The target was a catechol 2,3-dioxygenase-like lactoylglutathione lyase family enzyme from Betaproteobacteria.

Target sequence: MNPLSASSVTCMLPVKDLDRARRFYEDALGLEPLGAKPDGKFIYRCGGTELALFPKPEGTKAEHTAVSFRVDHISESVAALKKRGVRFADYDFPGLKTVEHVCVLGSEKAAWFEDPEGNILCLHEDIA

Starting nanobody, numbered sequentially along the chain: EVQLVESGGGLVQAGGSLRLSCVASGIIFKNNAFAWYRQPPGNERDWVATIFLDVATLADSVKGRFTVSRDNAKNTLYLQMNSLEPEDTATYYCWDYKNKIWGQGTLVTVSS

Computed backbone of the complex, before any changes:
Amino acid sequence: MNPLSASSVTCMLPVKDLDRARRFYEDALGLEPLGAKPDGKFIYRCGGTELALFPKPEGTKAEHTAVSFRVDHISESVAALKKRGVRFADYDFPGLKTVEHVCVLGSEKAAWFEDPEGNILCLHEDIA
Amino acid sequence: EVQLVESGGGLVQAGGSLRLSCVASGIIFKNNAFAWYRQPPGNERDWVATIFLDVATLADSVKGRFTVSRDNAKNTLYLQMNSLEPEDTATYYCWDYKNKIWGQGTLVTVSS
Repeated sequence: MNPLSASSVTCMLPVKDLDRARRFYEDALGLEPLGAKPDGKFIYRCGGTELALFPKPEGTKAEHTAVSFRVDHISESVAALKKRGVRFADYDFPGLKTVEHVCVLGSEKAAWFEDPEGNILCLHEDIA
Repeated sequence: EVQLVESGGGLVQAGGSLRLSCVASGIIFKNNAFAWYRQPPGNERDWVATIFLDVATLADSVKGRFTVSRDNAKNTLYLQMNSLEPEDTATYYCWDYKNKIWGQGTLVTVSS
């Protein structure tokens, strides 16, 4: 029995300034708003999932990638998001080096950025 | 004020295992990358593993035998070394990419 196999996921992200965060997710990332909930969360549709922003005055303390967006052509997605003001991180460590903001990690390509609230975000493309 | 201290090295038979620790003092772990390097006797330091965020990468020579991890609550990096070979004999160092700081090293000797 697989109780949740067909269930959708809602990703929950803490934000310090909801208005600032909404501008980023709507204007820079282009996510479709679904609206506010009575408890103050703001919801976006993202593919077959939802992404919810909830106010948290201290913001995030997470030290890992909070959300990774699957994309088909990561270099094109990076270029498109840069034009909309997203700044991608670059790394030059042994075993973790970005070229044009993209890092190859075995079975996938990845590119990292942050929202204005300190959440670490990623794009990934599976290597077939 | 900023310091890395490795421990856990020693003498082990081929095929054995060791777990190395690197304790960081005065170093902020968040958004920082750390690495393990090793220096075989009479040779240069070689990269062994990098850990950053939720990503760990390893040198080809140790893939499948070594794993790297970190415990942010304890400000500690770990290197788990399994199926050790005599060629793994080296002084092992941790490295803080942000602060450009090495630890003092811990010696691992793998006997035949």

All structures and binding outcomes described here were computed, and none was measured.

## Variant 1: position 50

Binder Thr50, in CDR2, hydrogen-bonded to the backbone of target Pro94. Changing Thr50 to Gln was expected to reduce affinity sharply. No reliable bound arrangement emerged, suggesting that the longer side chain did not fit so close to the target loop. The starting design remained the parent sequence.

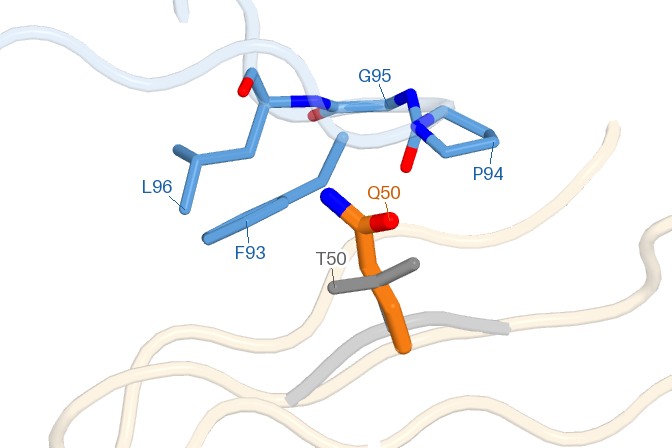
Thr50 to Gln, overlaid on the parent pose near target Pro94 and Gly95, with the old side chain gray, the new one orange and target residues blue. The close-ups each come from a single predicted structure, whose polar contacts are dashed; a bond that most other predictions lack is treated as absent in the text.

## Variant 2: position 53

In CDR2, Leu53 rested against target Trp112 and Ile120. The change of Leu53 to Tyr was expected to reduce affinity. Tyrosine kept both contacts and added a hydrogen bond to target Glu114, so the contacts did not explain the loss.

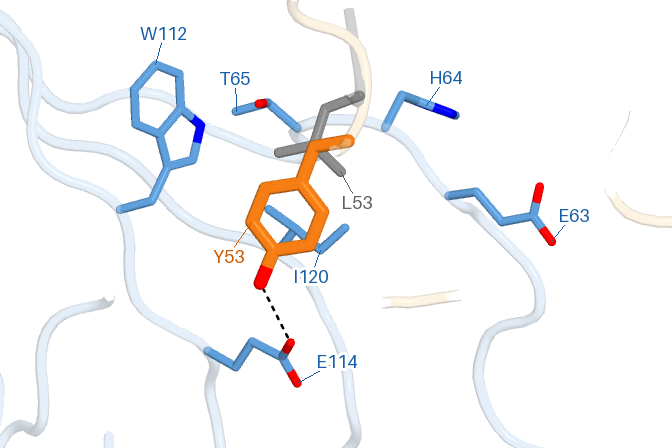
Leu53 to Tyr beside target Trp112, Glu114 and Ile120.

## Variant 3: positions 52, 53 and 55

Three CDR2 changes came together: Phe52 to Ile, Leu53 to Arg and Val55 to Met. Phe52 had touched target Tyr91, Phe93 and Leu96, Leu53 had met Trp112 and Ile120, and Val55 had met Leu105 and Trp112. The combination was expected to reduce affinity.

Arg53 formed a salt bridge with target Glu114, and Met55 reached Tyr91, Leu96 and Trp112, but Ile52 retained only Tyr91. Thinner packing at 52 may have outweighed the new charge pair.

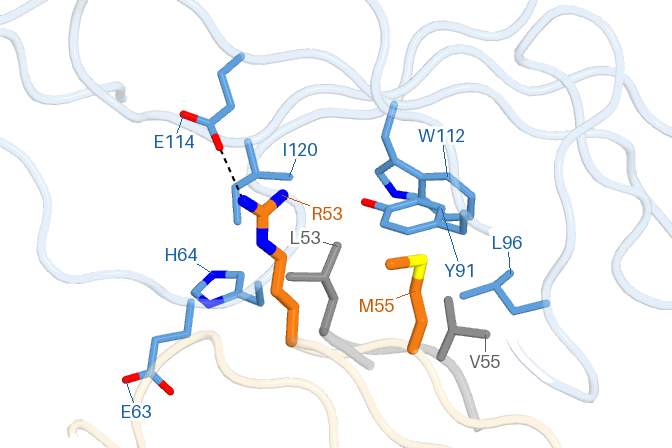
Leu53 to Arg and Val55 to Met near target Tyr91, Trp112 and Glu114.

## Variant 4: position 29

Phe29, in CDR1, only grazed target Glu63. With Phe29 to Asn, affinity was expected to stay about the same. Asparagine was equally peripheral, suggesting that the ring had contributed little. Binder Lys30 gained a salt bridge to target Glu114 without evident benefit, and the change was not kept.

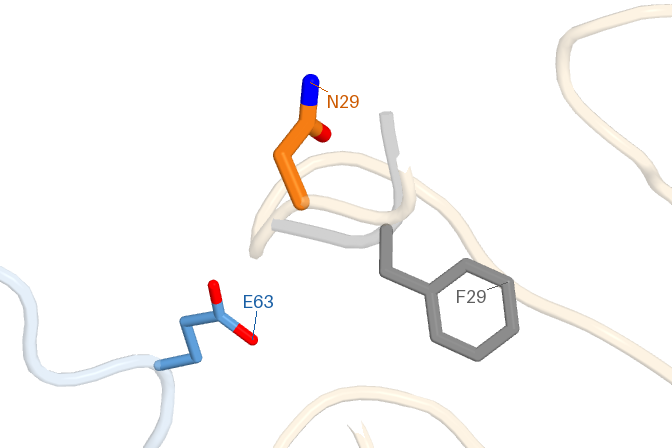
Phe29 to Asn near target Glu63.

## Variant 5: position 97

The CDR3 residue Tyr97 lay against target Phe93 and Pro94. Changing Tyr97 to Phe was expected to enhance affinity, and this variant became the parent sequence. The ring kept both partners. Since only the hydroxyl was removed, the gain plausibly came from no longer holding a polar group beside a nonpolar surface.

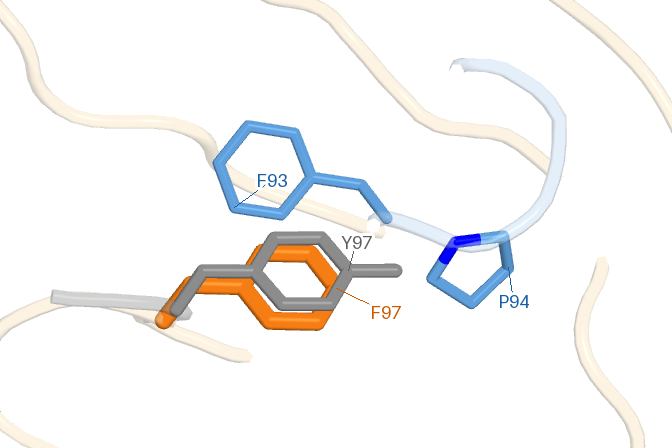
Tyr97 to Phe beside target Phe93 and Pro94.

## Variant 6: positions 29, 55 and 57

This variant combined Phe29 to Tyr, Val55 to Ser and Thr57 to Leu. Phe29 had brushed target Glu63, Val55 had contacted Leu105 and Trp112, and Thr57, in CDR2, had rested on Gly95 and hydrogen-bonded to its backbone. Affinity was expected to fall steeply.

Tyr29 stayed marginal, and Ser55 scarcely reached the valine's partners. Leu57 touched target Gly95 and Leu96 but had no hydroxyl to maintain the hydrogen bond. That loss, together with a polar serine facing hydrophobic residues, was a plausible cause.

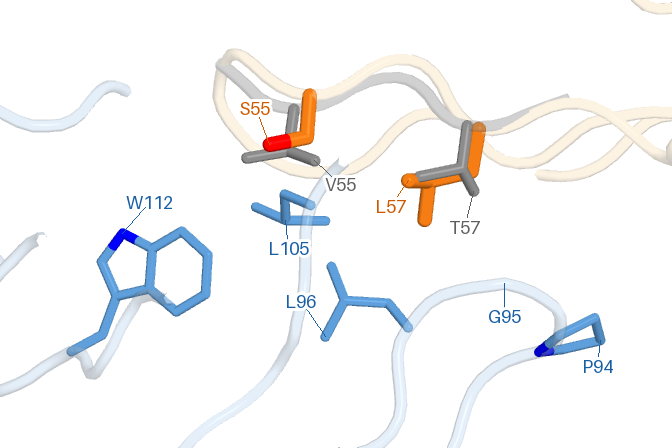
Thr57 to Leu and Val55 to Ser near target Gly95, Leu105 and Trp112.

## Variant 7: positions 52, 54 and 57

Phe52 to Thr and Thr57 to Ile were joined by Asp54 to Tyr. Besides the hydrophobic contacts of Phe52 and the bond from Thr57 to target Gly95, this involved CDR2's Asp54, which touched target His64 and hydrogen-bonded to both the backbone and side chain of Thr65. A large reduction in affinity was expected.

Tyr54 moved to target Ala89, Tyr91, Trp112, Glu114 and Ile120. Thr52 hydrogen-bonded to Tyr91 but lost Leu96, while Ile57 added Leu96 and Leu105. The new contacts apparently could not replace the lost bonds to Thr65 and Gly95.

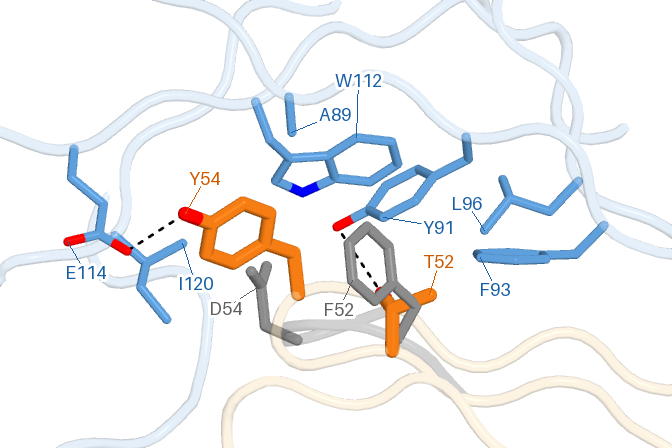
Asp54 to Tyr and Phe52 to Thr near target Tyr91, Trp112 and Glu114, with the old binder overlaid on the new pose.

## Variant 8: positions 29, 52 and 97

The changes were Phe29 to Met, at the fringe near target Glu63; Phe52 to Val, against Tyr91, Phe93 and Leu96; and Phe97 to Trp, against Phe93 and Pro94. Together they were expected to reduce affinity. Met29 and Trp97 kept their predecessors' contacts, whereas Val52 lost target Phe93. Valine may have been too short, or tryptophan too bulky.

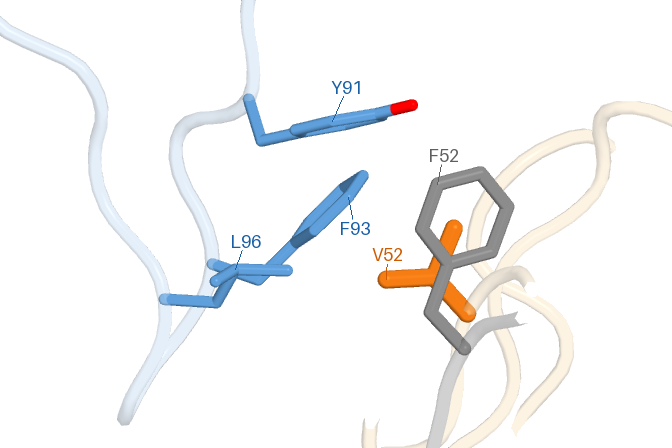
Phe52 to Val beside target Tyr91, Phe93 and Leu96.

## Variant 9: positions 52, 53 and 57

Phe52 to Leu, Leu53 to Arg and Thr57 to Ser altered the residues facing target Tyr91, Phe93 and Leu96, then Trp112 and Ile120, and Gly95, respectively. The set was expected to enhance affinity, and all three changes entered the parent sequence.

Leu52 held target Tyr91 and Leu96, so contact with Phe93 was evidently dispensable here. Ser57 preserved the bond to Gly95. Arg53 lay against Glu63 and Ile120 and hydrogen-bonded to Tyr91, without the salt bridge seen in variant 3. Its long, polar-tipped side chain may have suited this mixed surface, although no change could be credited individually.

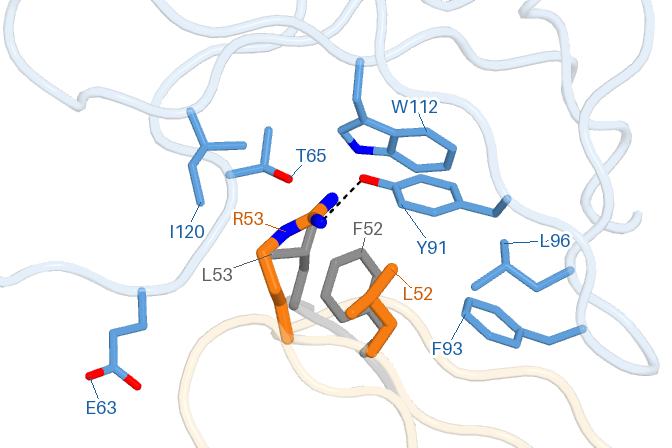
Leu53 to Arg and Phe52 to Leu near target Glu63, Tyr91, Leu96 and Ile120.

## Variant 10: positions 33, 50 and 52

Ala33 to Ser, in CDR1, accompanied Thr50 to Gln and Leu52 to Ile. Ala33 had touched target Phe93, Thr50 had bonded to Pro94, and Leu52 had contacted Tyr91 and Leu96. This variant was expected to reduce affinity greatly, and its pose could not be predicted with confidence. Gln50 had done the same alone, making it the likeliest cause.

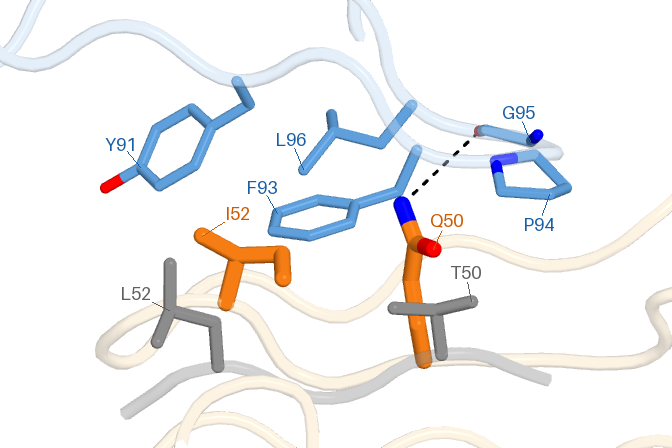
Leu52 to Ile and Thr50 to Gln near target Tyr91, Pro94 and Leu96.

## Variant 11: positions 54, 57 and 97

Asp54 to Asn, Ser57 to Tyr and Phe97 to Trp replaced the residues bonded to target Thr65 and Gly95 and the ring on Phe93 and Pro94. Expected affinity dropped markedly.

The binder shifted. Asn54 merely skimmed target Glu63, Tyr57 lay on Phe93 and Gly95, and Trp97 moved to Tyr91, Asp92 and Phe93. The hydrogen bonds from binder positions 50, 54 and 57 all disappeared, and new ones from Lys30 apparently did not compensate.

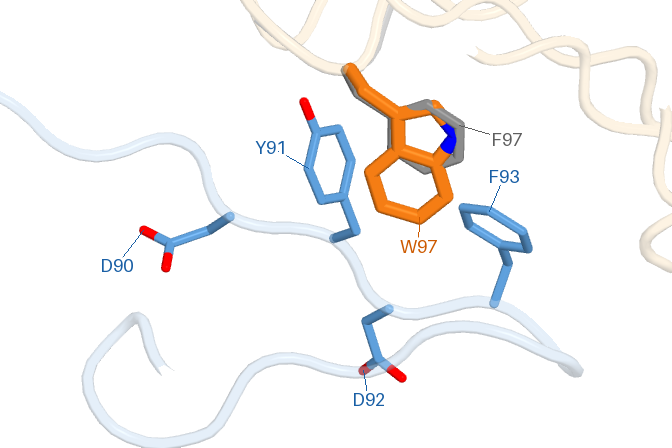
Phe97 to Trp near target Tyr91, Asp92 and Phe93, with the old binder overlaid on the new pose.

## Variant 12: position 52

Leu52 sat against target Tyr91 and Leu96. Shortening Leu52 to Ala was expected to reduce affinity. Alanine touched Tyr91 and Phe93 but lost Leu96, and a methyl group probably left this hydrophobic site underfilled. Binder Arg53 traded target Glu63 for a salt bridge with Glu114, which again brought no net gain.

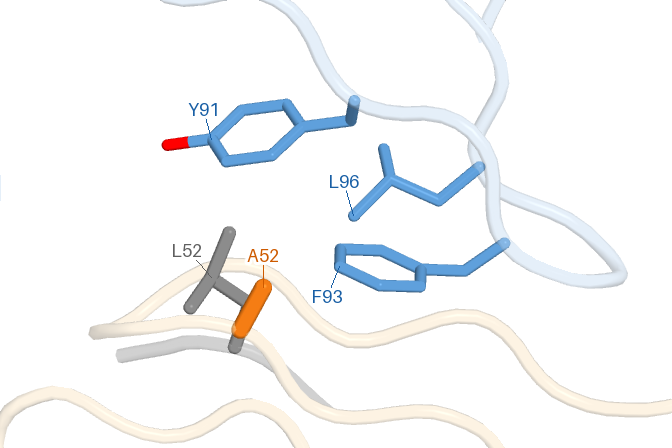
Leu52 to Ala beside target Tyr91, Phe93 and Leu96.

## Variant 13: position 54

Asp54 contacted target His64 and hydrogen-bonded to Thr65. For Asp54 to His, the expected reduction in affinity was large. Histidine retained the same contacts and hydrogen bonds, so these gave no explanation. The site may have preferred a carboxylate, a strong acceptor for backbone amide and hydroxyl donors.

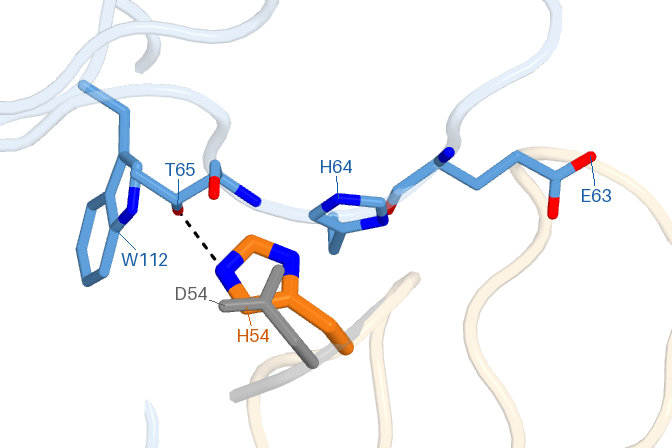
Asp54 to His beside target His64 and Thr65.

## Variant 14: position 55

In the parent sequence, Val55 touched target Leu96, Leu105 and Trp112. Changing Val55 to Ala was expected to leave affinity essentially unaltered, and valine was retained. Alanine reached only Trp112, suggesting that the two leucine contacts mattered little.

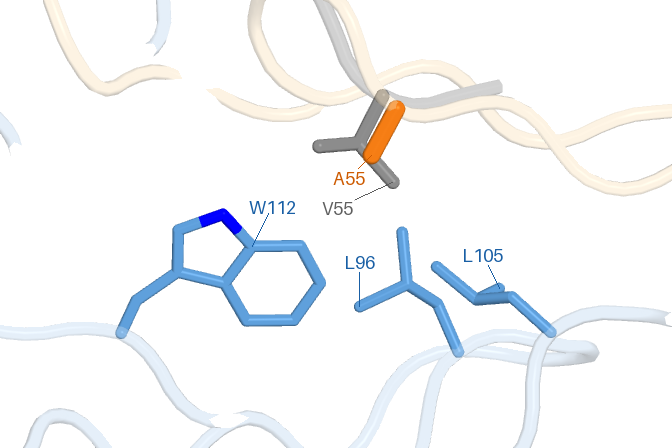
Val55 to Ala near target Leu96, Leu105 and Trp112.

## Variant 15: positions 52, 53 and 57

Leu52 to Ile, Arg53 to His and Ser57 to Gly were made together. Leu52 had met target Tyr91 and Leu96, Arg53 had spanned Glu63, Tyr91 and Ile120, and Ser57 had bonded to Gly95. The changes were expected to reduce affinity.

Ile52 kept only target Tyr91, as in variant 3, and His53 only Ile120, while Gly57 hardly touched the target. Any of these losses could have contributed.

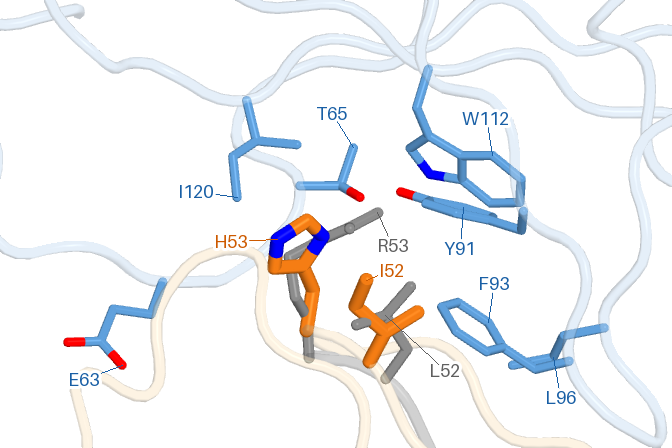
Arg53 to His and Leu52 to Ile near target Glu63, Tyr91, Leu96 and Ile120.

## Variant 16: positions 52, 53 and 55

This variant carried Leu52 to Lys, Arg53 to His and Val55 to Tyr. The old residues had together covered target Glu63, Tyr91, Leu96, Leu105, Trp112 and Ile120. Affinity was expected to decline severely.

Lys52 lay against target Tyr91 and Phe93, His53 again kept only Ile120, and Tyr55 touched Leu105 and Trp112. None of the three reached Leu96. Placing a charge in the hydrophobic site at 52 was probably costly, though the other changes may have shared the blame.

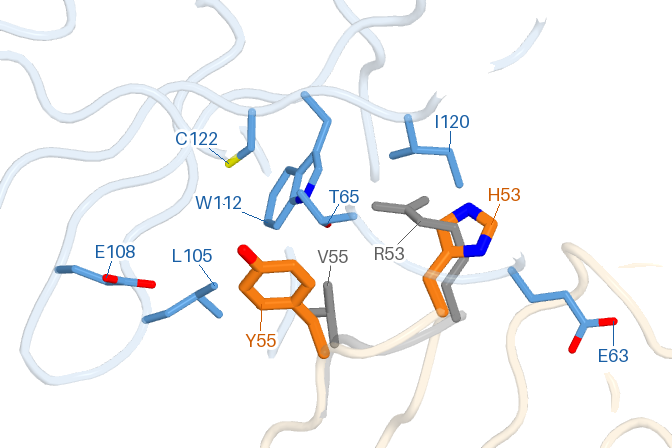
Val55 to Tyr and Arg53 to His near target Leu105, Trp112 and Ile120.

## Variant 17: position 50

Thr50 still hydrogen-bonded to the backbone of target Pro94. Changing Thr50 to Tyr was expected to reduce affinity drastically. As with glutamine, no dependable pose was found. Both replacements could form hydrogen bonds but were larger than threonine, pointing to limited room.

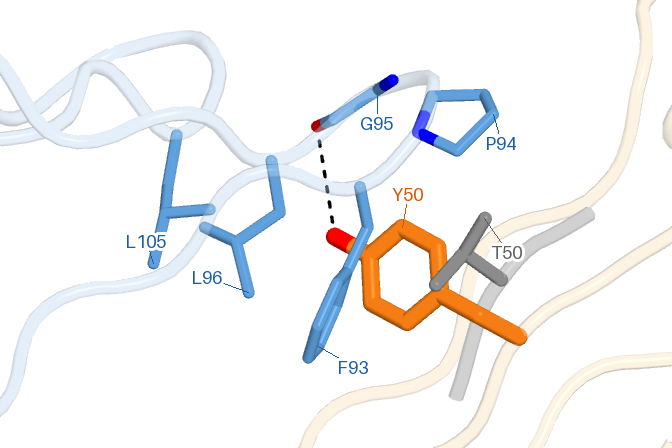
Thr50 to Tyr near target Phe93, Pro94 and Gly95.

## Variant 18: positions 28, 34 and 54

Ile28 to Asn and Phe34 to Leu altered CDR1 residues with no persistent target contact, while Asp54 to Glu altered the residue facing target His64 and Thr65. This combination was expected to enhance affinity and was carried forward.

Asn28 and Leu34 also lacked lasting contacts. Glu54 kept all the aspartate's interactions, consistent with a preference for a carboxylate. Its extra reach may have improved the hydrogen-bond geometry, but indirect effects of the CDR1 changes could not be excluded.

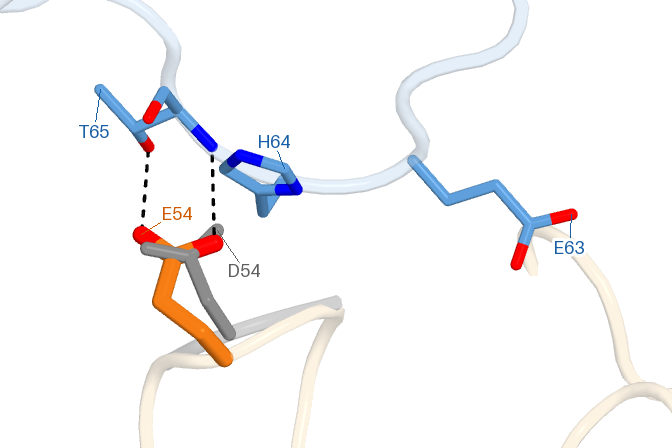
Asp54 to Glu beside target Glu63, His64 and Thr65.

## What the predictions favored

Variant 18 was the best design overall, with a confidently modelled interface and a much higher expected affinity than the starting nanobody.

Final sequence: EVQLVESGGGLVQAGGSLRLSCVASGINFKNNALAWYRQPPGNERDWVATILREVASLADSVKGRFTVSRDNAKNTLYLQMNSLEPEDTATYYCWDFKNKIWGQGTLVTVSS

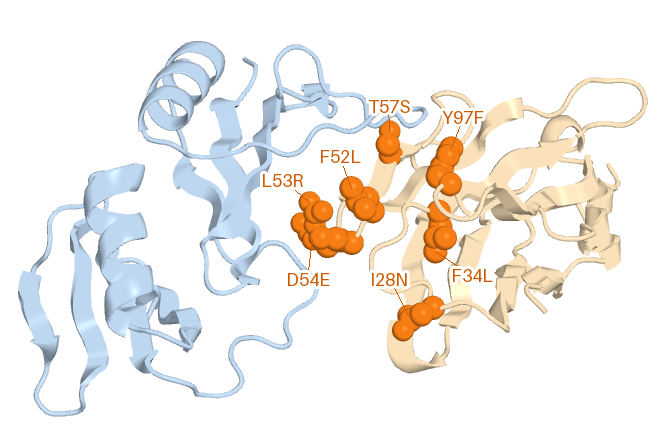
The final complex, with the target pale blue, the binder pale orange and side chains differing from the start shown as orange spheres.

The predictions favored an interface carried largely by CDR2, with hydrogen bonds to two target loops. These came from a compact threonine at binder position 50 facing Pro94, an acidic residue at 54 facing Thr65, and serine or threonine at 57 facing Gly95.

Around these bonds, the preferred side chains were leucine at 52 against target Tyr91 and Leu96, arginine at 53 (alongside Leu52 and Ser57) reaching Glu63, Tyr91 and Ile120, and phenylalanine at 97 on Phe93 and Pro94. Valine or alanine sufficed at 55, beside Trp112. Binder Lys30, Ala33, Trp47 and Asn72 supplied further contacts but were never varied alone.

The changes to avoid were larger residues at 50, loss of the acid at 54, alanine at 52 and tyrosine at 53. Evidence from combined changes also argued against β-branched or charged residues at 52, loss of the small hydroxyl side chain at 57, and tryptophan at 97. New bonds to target Glu114 never accompanied a predicted gain in affinity.